The target is a bacterial protein annotated as a signal transduction histidine kinase dimerisation/phosphoacceptor domain-containing protein.

Target sequence: MMTGISTEDPTDFMTPAEQQLQELQQQLVTLHQNLRTMRHTVNNHLAVIMAMAELSQRNPAQYARFSQMCLEKAPQITSAIAKFSEMMDAAVKLHKESENPPPA

Starting nanobody, numbered sequentially along the chain: QVQLQESGGGLVQAGGSLRLSCAVSGIIISNQNVYWYRQAPGKQRELVAIIWSDGSAEYADSAKGRFTISRDNTKNTVYLQMDNLKPEDTAVYYCNALIDDVFYWGQGTQVTVSS

Co-folded model of the target and the binder:
Amino acid sequence: MMTGISTEDPTDFMTPAEQQLQELQQQLVTLHQNLRTMRHTVNNHLAVIMAMAELSQRNPAQYARFSQMCLEKAPQITSAIAKFSEMMDAAVKLHKESENPPPA
Amino acid sequence: QVQLQESGGGLVQAGGSLRLSCAVSGIIISNQNVYWYRQAPGKQRELVAIIWSDGSAEYADSAKGRFTISRDNTKNTVYLQMDNLKPEDTAVYYCNALIDDVFYWGQGTQVTVSS
């Protein structure tokens, strides 16, 4: 029997379920990368804050720089966490929508 | 495996100079904050100098005007130039960095300043 079906790549005929699994796996990889980025950002800002706190302990002239650094870095920390939280919320919302598809 | 190795310590007379090196292996340090600490016998470890990832520096009051921290990215090394040394600078000097969320410390180099 001769068919018109010819494939050079087995993935060309993935089922909808296999395609969804691959997409979810890619989303998990992306979220993991974003988590790493958020963690590095937070830890870097905390390390800066701790170092400036140590420098300021014995020098009142350093108190203003320490305070300025805290005011600058703390919002950057909360922003990094919020950005990752928004990504997680979006991924959770999309998953809930895929579990309850519209009626056919 | 990240490693930090200090060198350049030794015995020097008051008023003299030493250049400490912190050689880093296992990672490129060009975008890292690097810290120099020291610990004298019987005292708590104290921060002496910082070089930020953008190349700017901060110093403890005890070091300002006498110490200069710098970075040579081609050698993956951070330096602490110590001038006009005083007996109170006698300590073990350590370099430190936060890399991939882990603080790495060197083993330290002894600086002894005689009066």

All structures and binding effects here are predictions from computer-built interfaces, not measurements.

## Candidate 1: CDR1 and CDR3

The mutations are Y35Q, L98I and D101H. The nanobody's Tyr35 rests on target Ala51 and its Leu98 on Asn43, while its Asp101 forms a salt bridge with Arg39 and hydrogen bonds to His40 and Asn43.

Predicted binding is reduced relative to the starting design, our reference. No reliable pose emerges, so explanations are tentative, but histidine cannot supply the negative charge that suits Arg39.

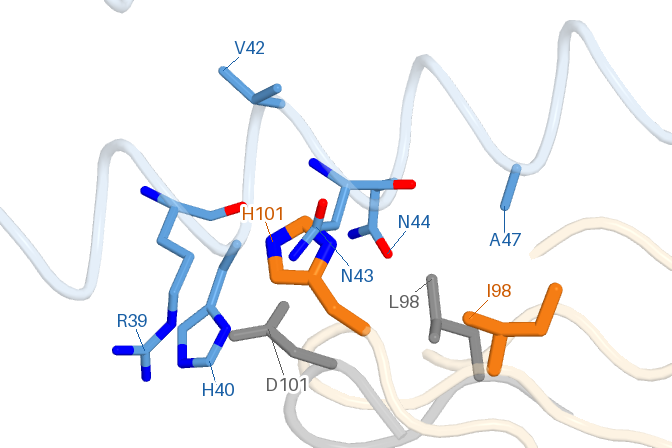
D101H and L98I laid onto the reference pose near target Arg39, His40 and Asn43, with old side chains gray, new ones orange and the target blue. Dashes in these pictures mark polar contacts in a single prediction; only those that persist from model to model count as bonds in the text.

## Candidate 2: CDR2

Next come S56R, E58S and Y59F. Binder Ser56 has no stable partner, Glu58 lies against target Met52 and pairs with Arg65, and Tyr59 grazes Leu55 and Gln62.

This set reduces predicted binding and leaves the pose uncertain. Serine at 58, short and neutral, cannot keep the salt bridge.

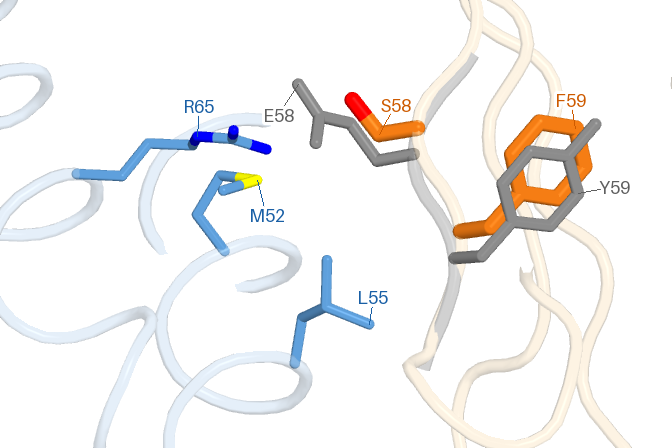
E58S and Y59F beside target Met52, Leu55 and Arg65.

## Candidate 3: Positions 57 to 59

Here A57T joins E58S and Y59F. Binder Ala57 makes no lasting contact, whereas Glu58 pairs with target Arg65 and Tyr59 brushes Gln62.

Again predicted binding is reduced, without a dependable pose. The two mutations shared with candidate 2 are the suspects, especially the lost charge.

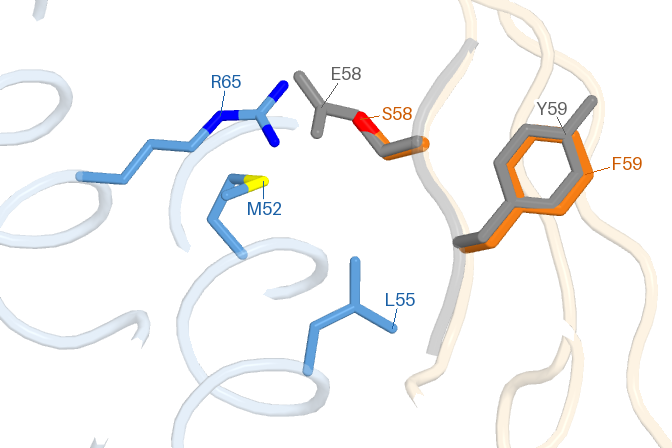
E58S and Y59F with target Met52, Leu55 and Arg65.

## Candidate 4: Positions 56, 57 and 103

S56R and A57T change two binder residues without steady contacts, and F103W enlarges a ring lying on target Ala47 and Met50.

Predicted binding is improved, and this becomes the reference. Binder Arg56 gains a salt bridge to target Glu72, a plausible benefit despite the like charge of nearby Lys73. Thr57 finds no steady partner, and Trp103 keeps only Ala47. Binder Asp101 stops packing against target Asn43 but retains the hydrogen bond.

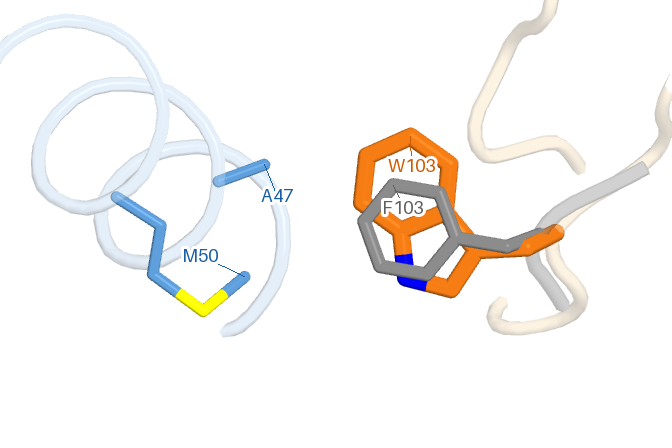
F103W next to target Ala47 and Met50.

## Candidate 5: Two aspartates and a serine

This candidate carries E58D, Y59S and W103D. In the new reference, binder Glu58 pairs with target Arg65, the Tyr59 backbone hydrogen bonds to Gln62, and Trp103 covers Ala47.

Predicted binding is sharply reduced, and no pose is trustworthy. Replacing a large ring with a charge beside nonpolar target Ala47 is probably costly.

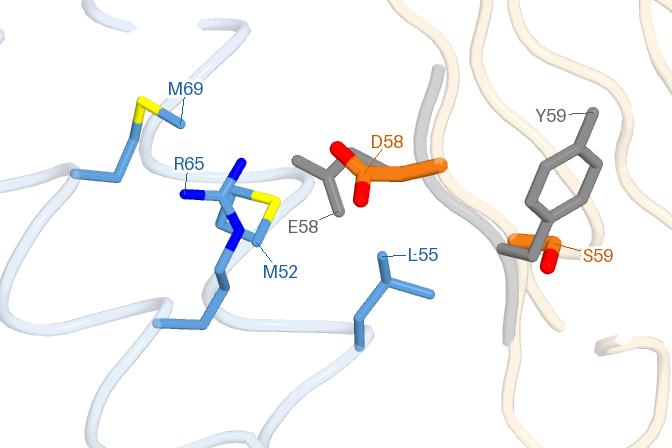
E58D and Y59S laid onto the reference pose near target Met52, Leu55 and Arg65.

## Candidate 6: Positions 59, 100 and 101

Y59T changes the residue bonded to target Gln62. D100N and D101H alter binder Asp100, which skims target His40, and Asp101, the partner of Arg39.

The result is greatly reduced predicted binding with an unresolved pose. Neutralizing both acids likely suits this arginine-bearing patch poorly.

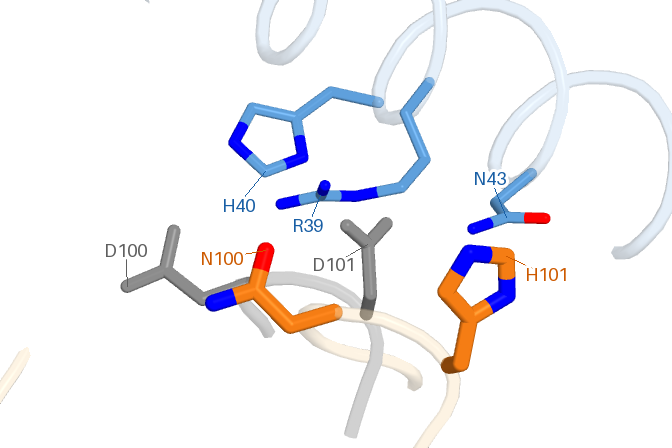
D101H and D100N laid onto the reference pose by target Arg39, His40 and Asn43.

## Candidate 7: Three hydrophobic replacements

The mutations are W52F, D100L and W103I. Binder Trp52 lies on target Val48 and Met52, Asp100 just reaches His40, and Trp103 sits on Ala47.

Predicted binding is much reduced. With no credible pose, the cause is unclear, though leucine at 100 would put a greasy group in polar surroundings.

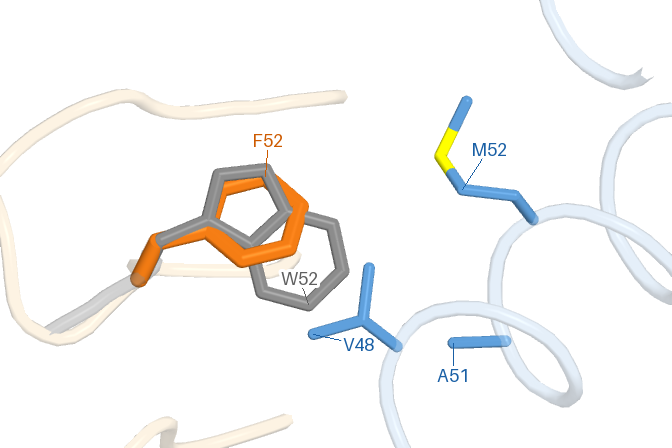
W52F beside target Val48, Ala51 and Met52.

## Candidate 8: All three CDRs

Y35F, Y59N and L98I alter the binder residues that meet target Ala51, Gln62 and Asn43, respectively.

Together they leave predicted binding strongly reduced and the pose in doubt. Losing the ring at 59 or moving the branch point at 98 could matter, but the contacts don't say.

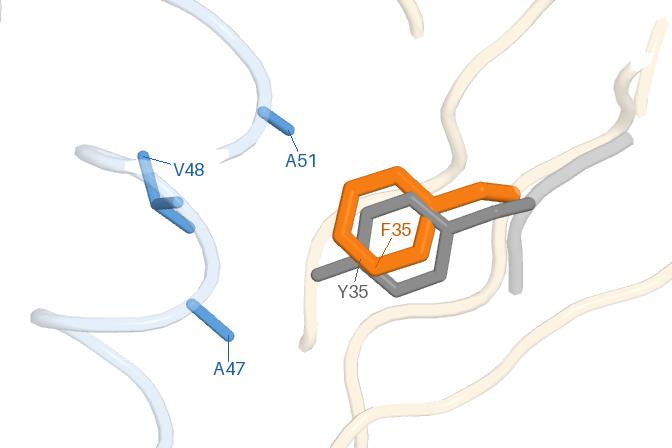
Y35F near target Ala47, Val48 and Ala51.

## Candidate 9: Leucine, glycine and asparagine

Y59L comes with D100G and D101N. Binder Tyr59 bonds to target Gln62, Asp100 grazes His40, and Asp101 engages Arg39, His40 and Asn43.

Predicted binding is markedly reduced, with no convincing pose. Asparagine keeps aspartate's shape without its charge, hinting that shape is not enough at 101, although glycine may also loosen the loop.

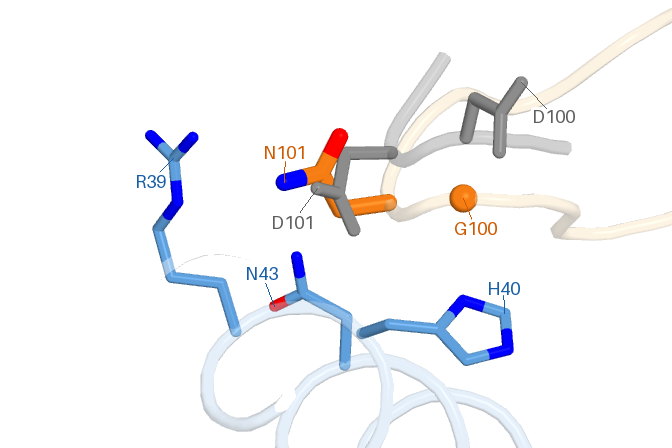
D101N and D100G by target Arg39, His40 and Asn43.

## Candidate 10: Three polar replacements

Y59Q, D100H and D101T revisit the binder positions facing target Gln62, His40 and Arg39.

Once more the pose is uncertain and predicted binding is heavily reduced. Threonine can form hydrogen bonds, but it cannot replace the salt bridge to target Arg39.

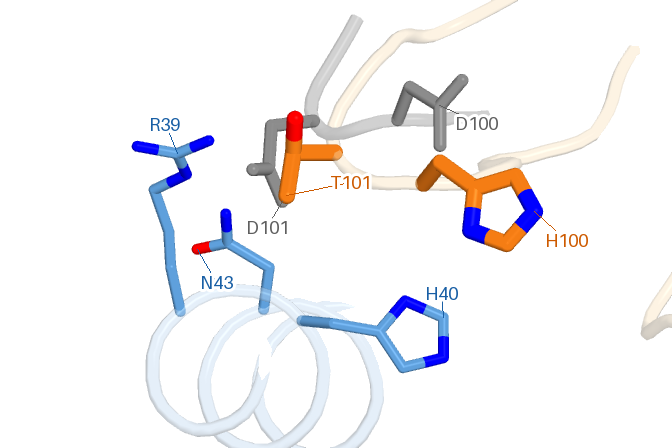
D101T and D100H facing target Arg39, His40 and Asn43.

## Candidate 11: Positions 35, 50 and 100

This set is Y35F, I50N and D100Y. Binder Tyr35 rests on target Ala51, Ile50 lightly touches Ala51 and Leu55, and Asp100 brushes His40.

Predicted binding is reduced, and the model settles on no pose. Asparagine at 50 may lack hydrogen bond partners on that nonpolar surface.

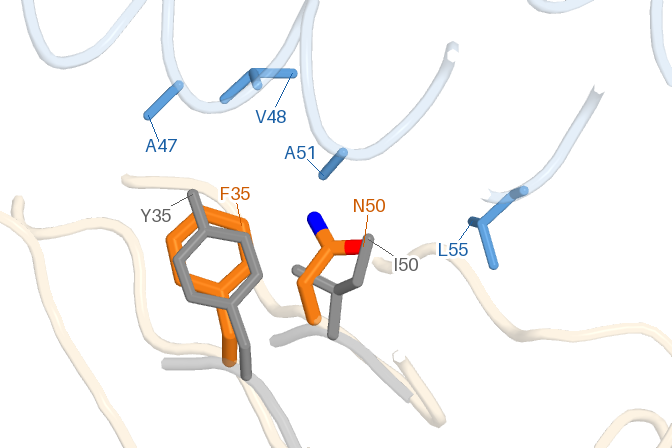
Y35F and I50N near target Ala47, Val48, Ala51 and Leu55.

## Candidate 12: Charged side chains

The mutations are N33D, R56K and E58K. Binder Asn33 skims target Asn44 and Val48, Arg56 pairs with Glu72, and Glu58 with Arg65.

A large reduction in predicted binding follows, without a reliable pose. Lysine at 58 probably turns attraction to target Arg65 into repulsion.

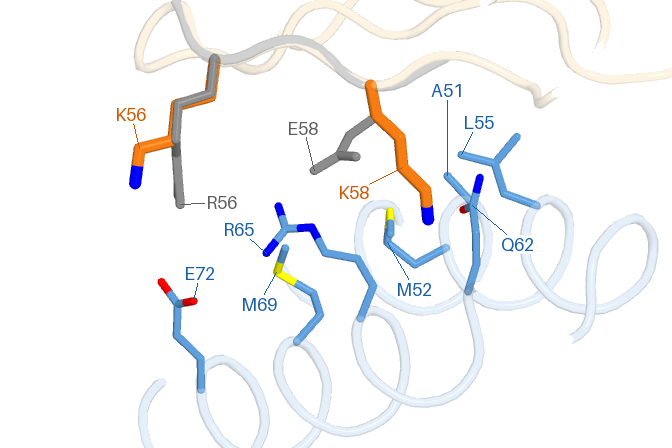
E58K and R56K laid onto the reference pose near target Met52, Arg65 and Glu72.

## Candidate 13: Three aromatic positions

Y35F and Y59F remove hydroxyls from binder residues contacting target Ala51 and Gln62. W52L shrinks the side chain lying on target Val48 and Met52.

Predicted binding is greatly improved, making this the reference. Binder Phe35 covers target Ala47 as well as Ala51, Leu52 keeps only Val48, and Phe59 retains the backbone bond. Less polar, less bulky side chains may sit better on this helix. Both phenylalanine mutations appeared in earlier losing sets, so credit belongs to the combination.

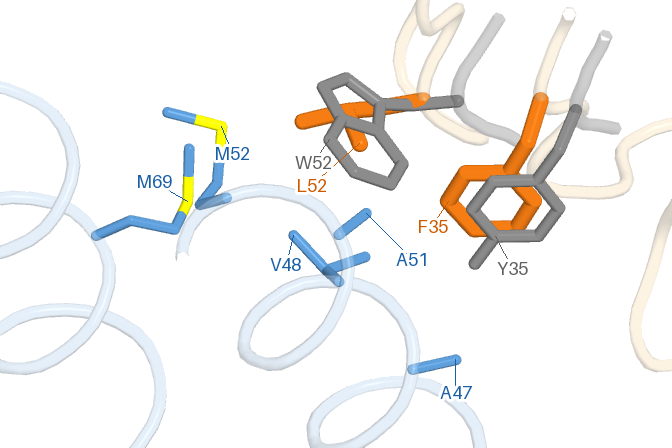
W52L and Y35F against target Ala47, Val48, Ala51 and Met52.

## Candidate 14: Positions 35, 59 and 98

Now come F35Y, F59L and L98M. Binder Phe35 spans target Ala47 and Ala51, Phe59 bonds to Gln62, and Leu98 touches Asn43.

Predicted binding is reduced. Binder Met98 adds target Asn44 and Leu59 keeps the backbone bond, but Tyr35 loses Ala47 and Ile50 loses Ala51. Binder Tyr37 also leaves target Glu54, which gains a backbone bond with binder Leu47. The restored hydroxyl may disturb the central packing.

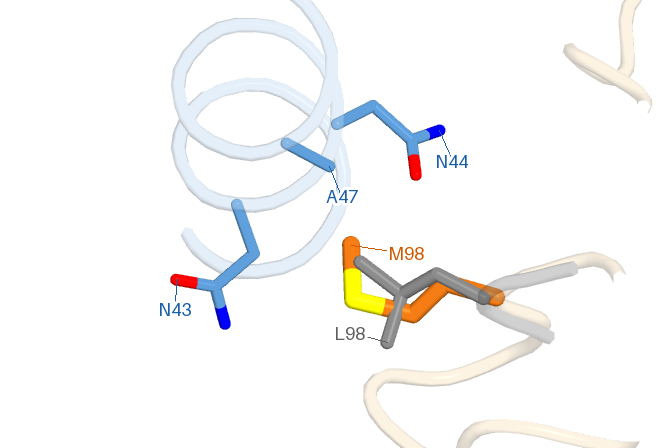
L98M beside target Asn43, Asn44 and Ala47.

## Candidate 15: Conservative swaps

E58D shortens the acid paired with target Arg65, F59Y changes the residue bonded to Gln62, and W103F trims the ring on Ala47.

The trio reduces predicted binding. Those contacts all survive, while binder Asp58 adds target Leu55 and Phe103 adds Met50, so the contacts don't explain the decline.

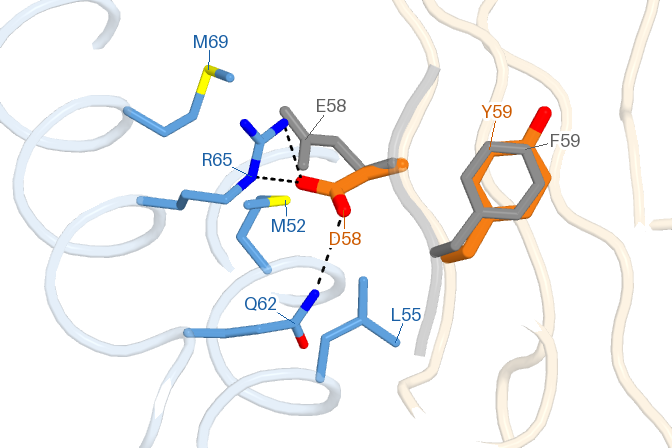
E58D and F59Y near target Met52, Leu55, Gln62 and Arg65.

## Candidate 16: Positions 35, 50 and 59

The mutations are F35S, I50L and F59I. Binder Phe35 and Ile50 together cover target Ala47, Ala51 and Leu55, while Phe59 bonds to Gln62.

Predicted binding is substantially reduced. Binder Ser35 has no steady contact, Leu50 only grazes target Ala51, and Ile59 hardly reaches Gln62. The likely cost is lost hydrophobic packing at the center.

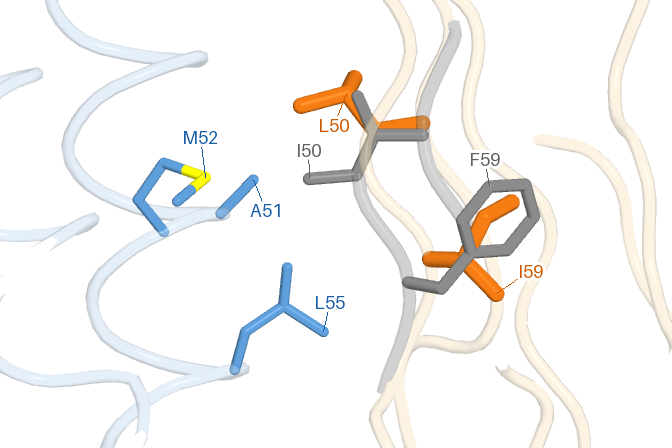
I50L and F59I by target Ala51, Met52 and Leu55.

## Candidate 17: Positions 52, 101 and 103

L52R, D101N and W103S replace the binder residues contacting target Val48, Arg39 and Ala47, respectively.

Predicted binding is severely reduced, and no firm pose appears. Two nonpolar contacts turn polar and a salt bridge loses its acid, any of which could be responsible.

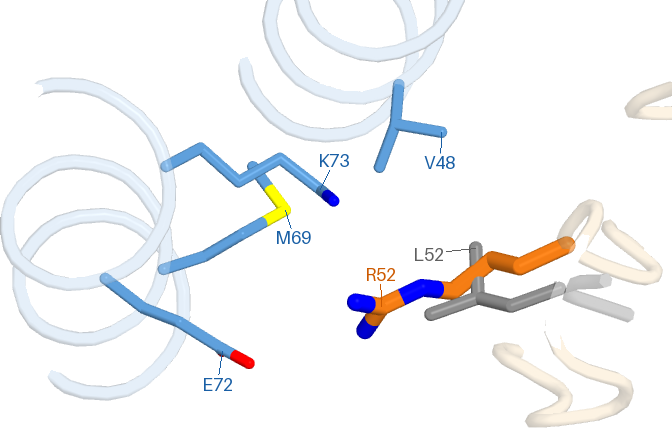
L52R near target Val48, Met69, Glu72 and Lys73.

## Candidate 18: Tyrosine, aspartate and tryptophan

F35Y, E58D and F59W change the binder's contacts with target Ala47 and Ala51, with Met52 and Arg65, and with Gln62.

Predicted binding comes out reduced. Binder Asp58 keeps its salt bridge and gains a hydrogen bond to target Gln62, which binder Asp61 loses, while Trp59 keeps the backbone bond. As in candidate 14, Tyr35 misses target Ala47, and binder Tyr37 leaves Glu54 as Leu47 bonds to it. The repetition suggests the hydroxyl at 35 shifts the fit.

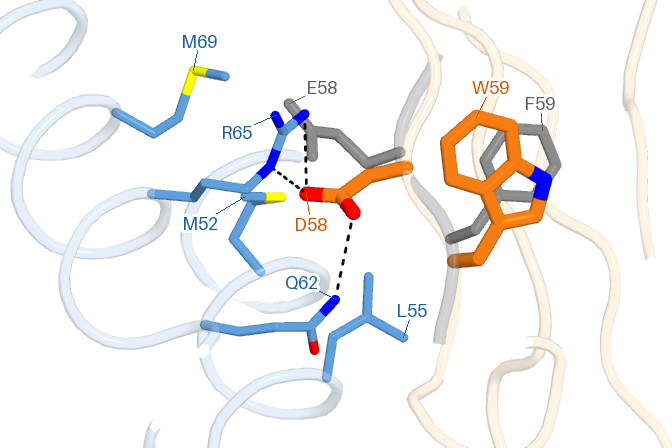
E58D and F59W beside target Met52, Leu55, Gln62 and Arg65.

## Candidate 19: Aliphatic side chains

This set is N33L, L52I and F59L. Binder Asn33 brushes target Asn44 and Val48, Leu52 rests on Val48, and Phe59 bonds to Gln62.

Predicted binding is greatly reduced. Binder Leu33 packs against both target neighbors, and Ile52 and Leu59 keep their contacts. Binder Asp61 loses its hydrogen bond to target Gln62, but that hardly explains so large a drop.

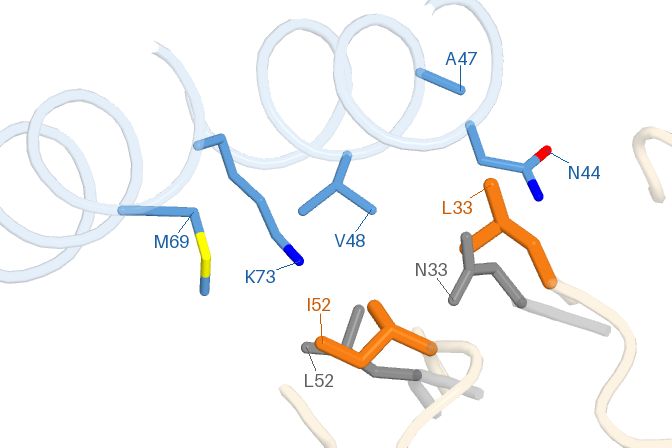
N33L and L52I near target Asn44, Ala47 and Val48.

## What this target wants

The best design is candidate 13, carrying Y35F, W52L, S56R, A57T, Y59F and F103W. Its predicted binding is greatly improved over the start, and its modelled interface is moderately confident.

Final sequence: QVQLQESGGGLVQAGGSLRLSCAVSGIIISNQNVFWYRQAPGKQRELVAIILSDGRTEFADSAKGRFTISRDNTKNTVYLQMDNLKPEDTAVYYCNALIDDVWYWGQGTQVTVSS

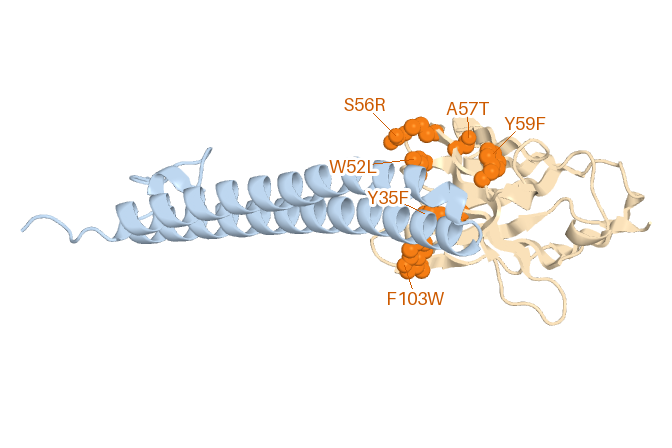
The final complex, with the target pale blue, the nanobody pale orange and mutated side chains as orange spheres.

The predictions favor a nonpolar center: binder Phe35, Leu47, Ile50, Leu52 and Trp103 over target Ala47, Val48, Ala51 and Leu55. Around it they favor complementary charges, with binder Asp101 at target Arg39, Asp100 at Arg36, Glu58 at Arg65 and Arg56 at Glu72. Binder Leu98 rests on target Asn43, and Phe59 reaches Gln62 through its backbone.

The framework contributes too, though it was never mutated: binder Tyr37 meets target Glu54, Arg45 and Glu46 meet Arg58, and Asp61 meets Asn59 and Gln62.

The predictions argue against small or polar side chains in the center and against disturbing Glu58 or Asp101, since every candidate changing either one fared worse. Extra contacts alone are no guarantee of improved predicted binding. Because mutations always came in threes, these preferences remain inferences about individual positions.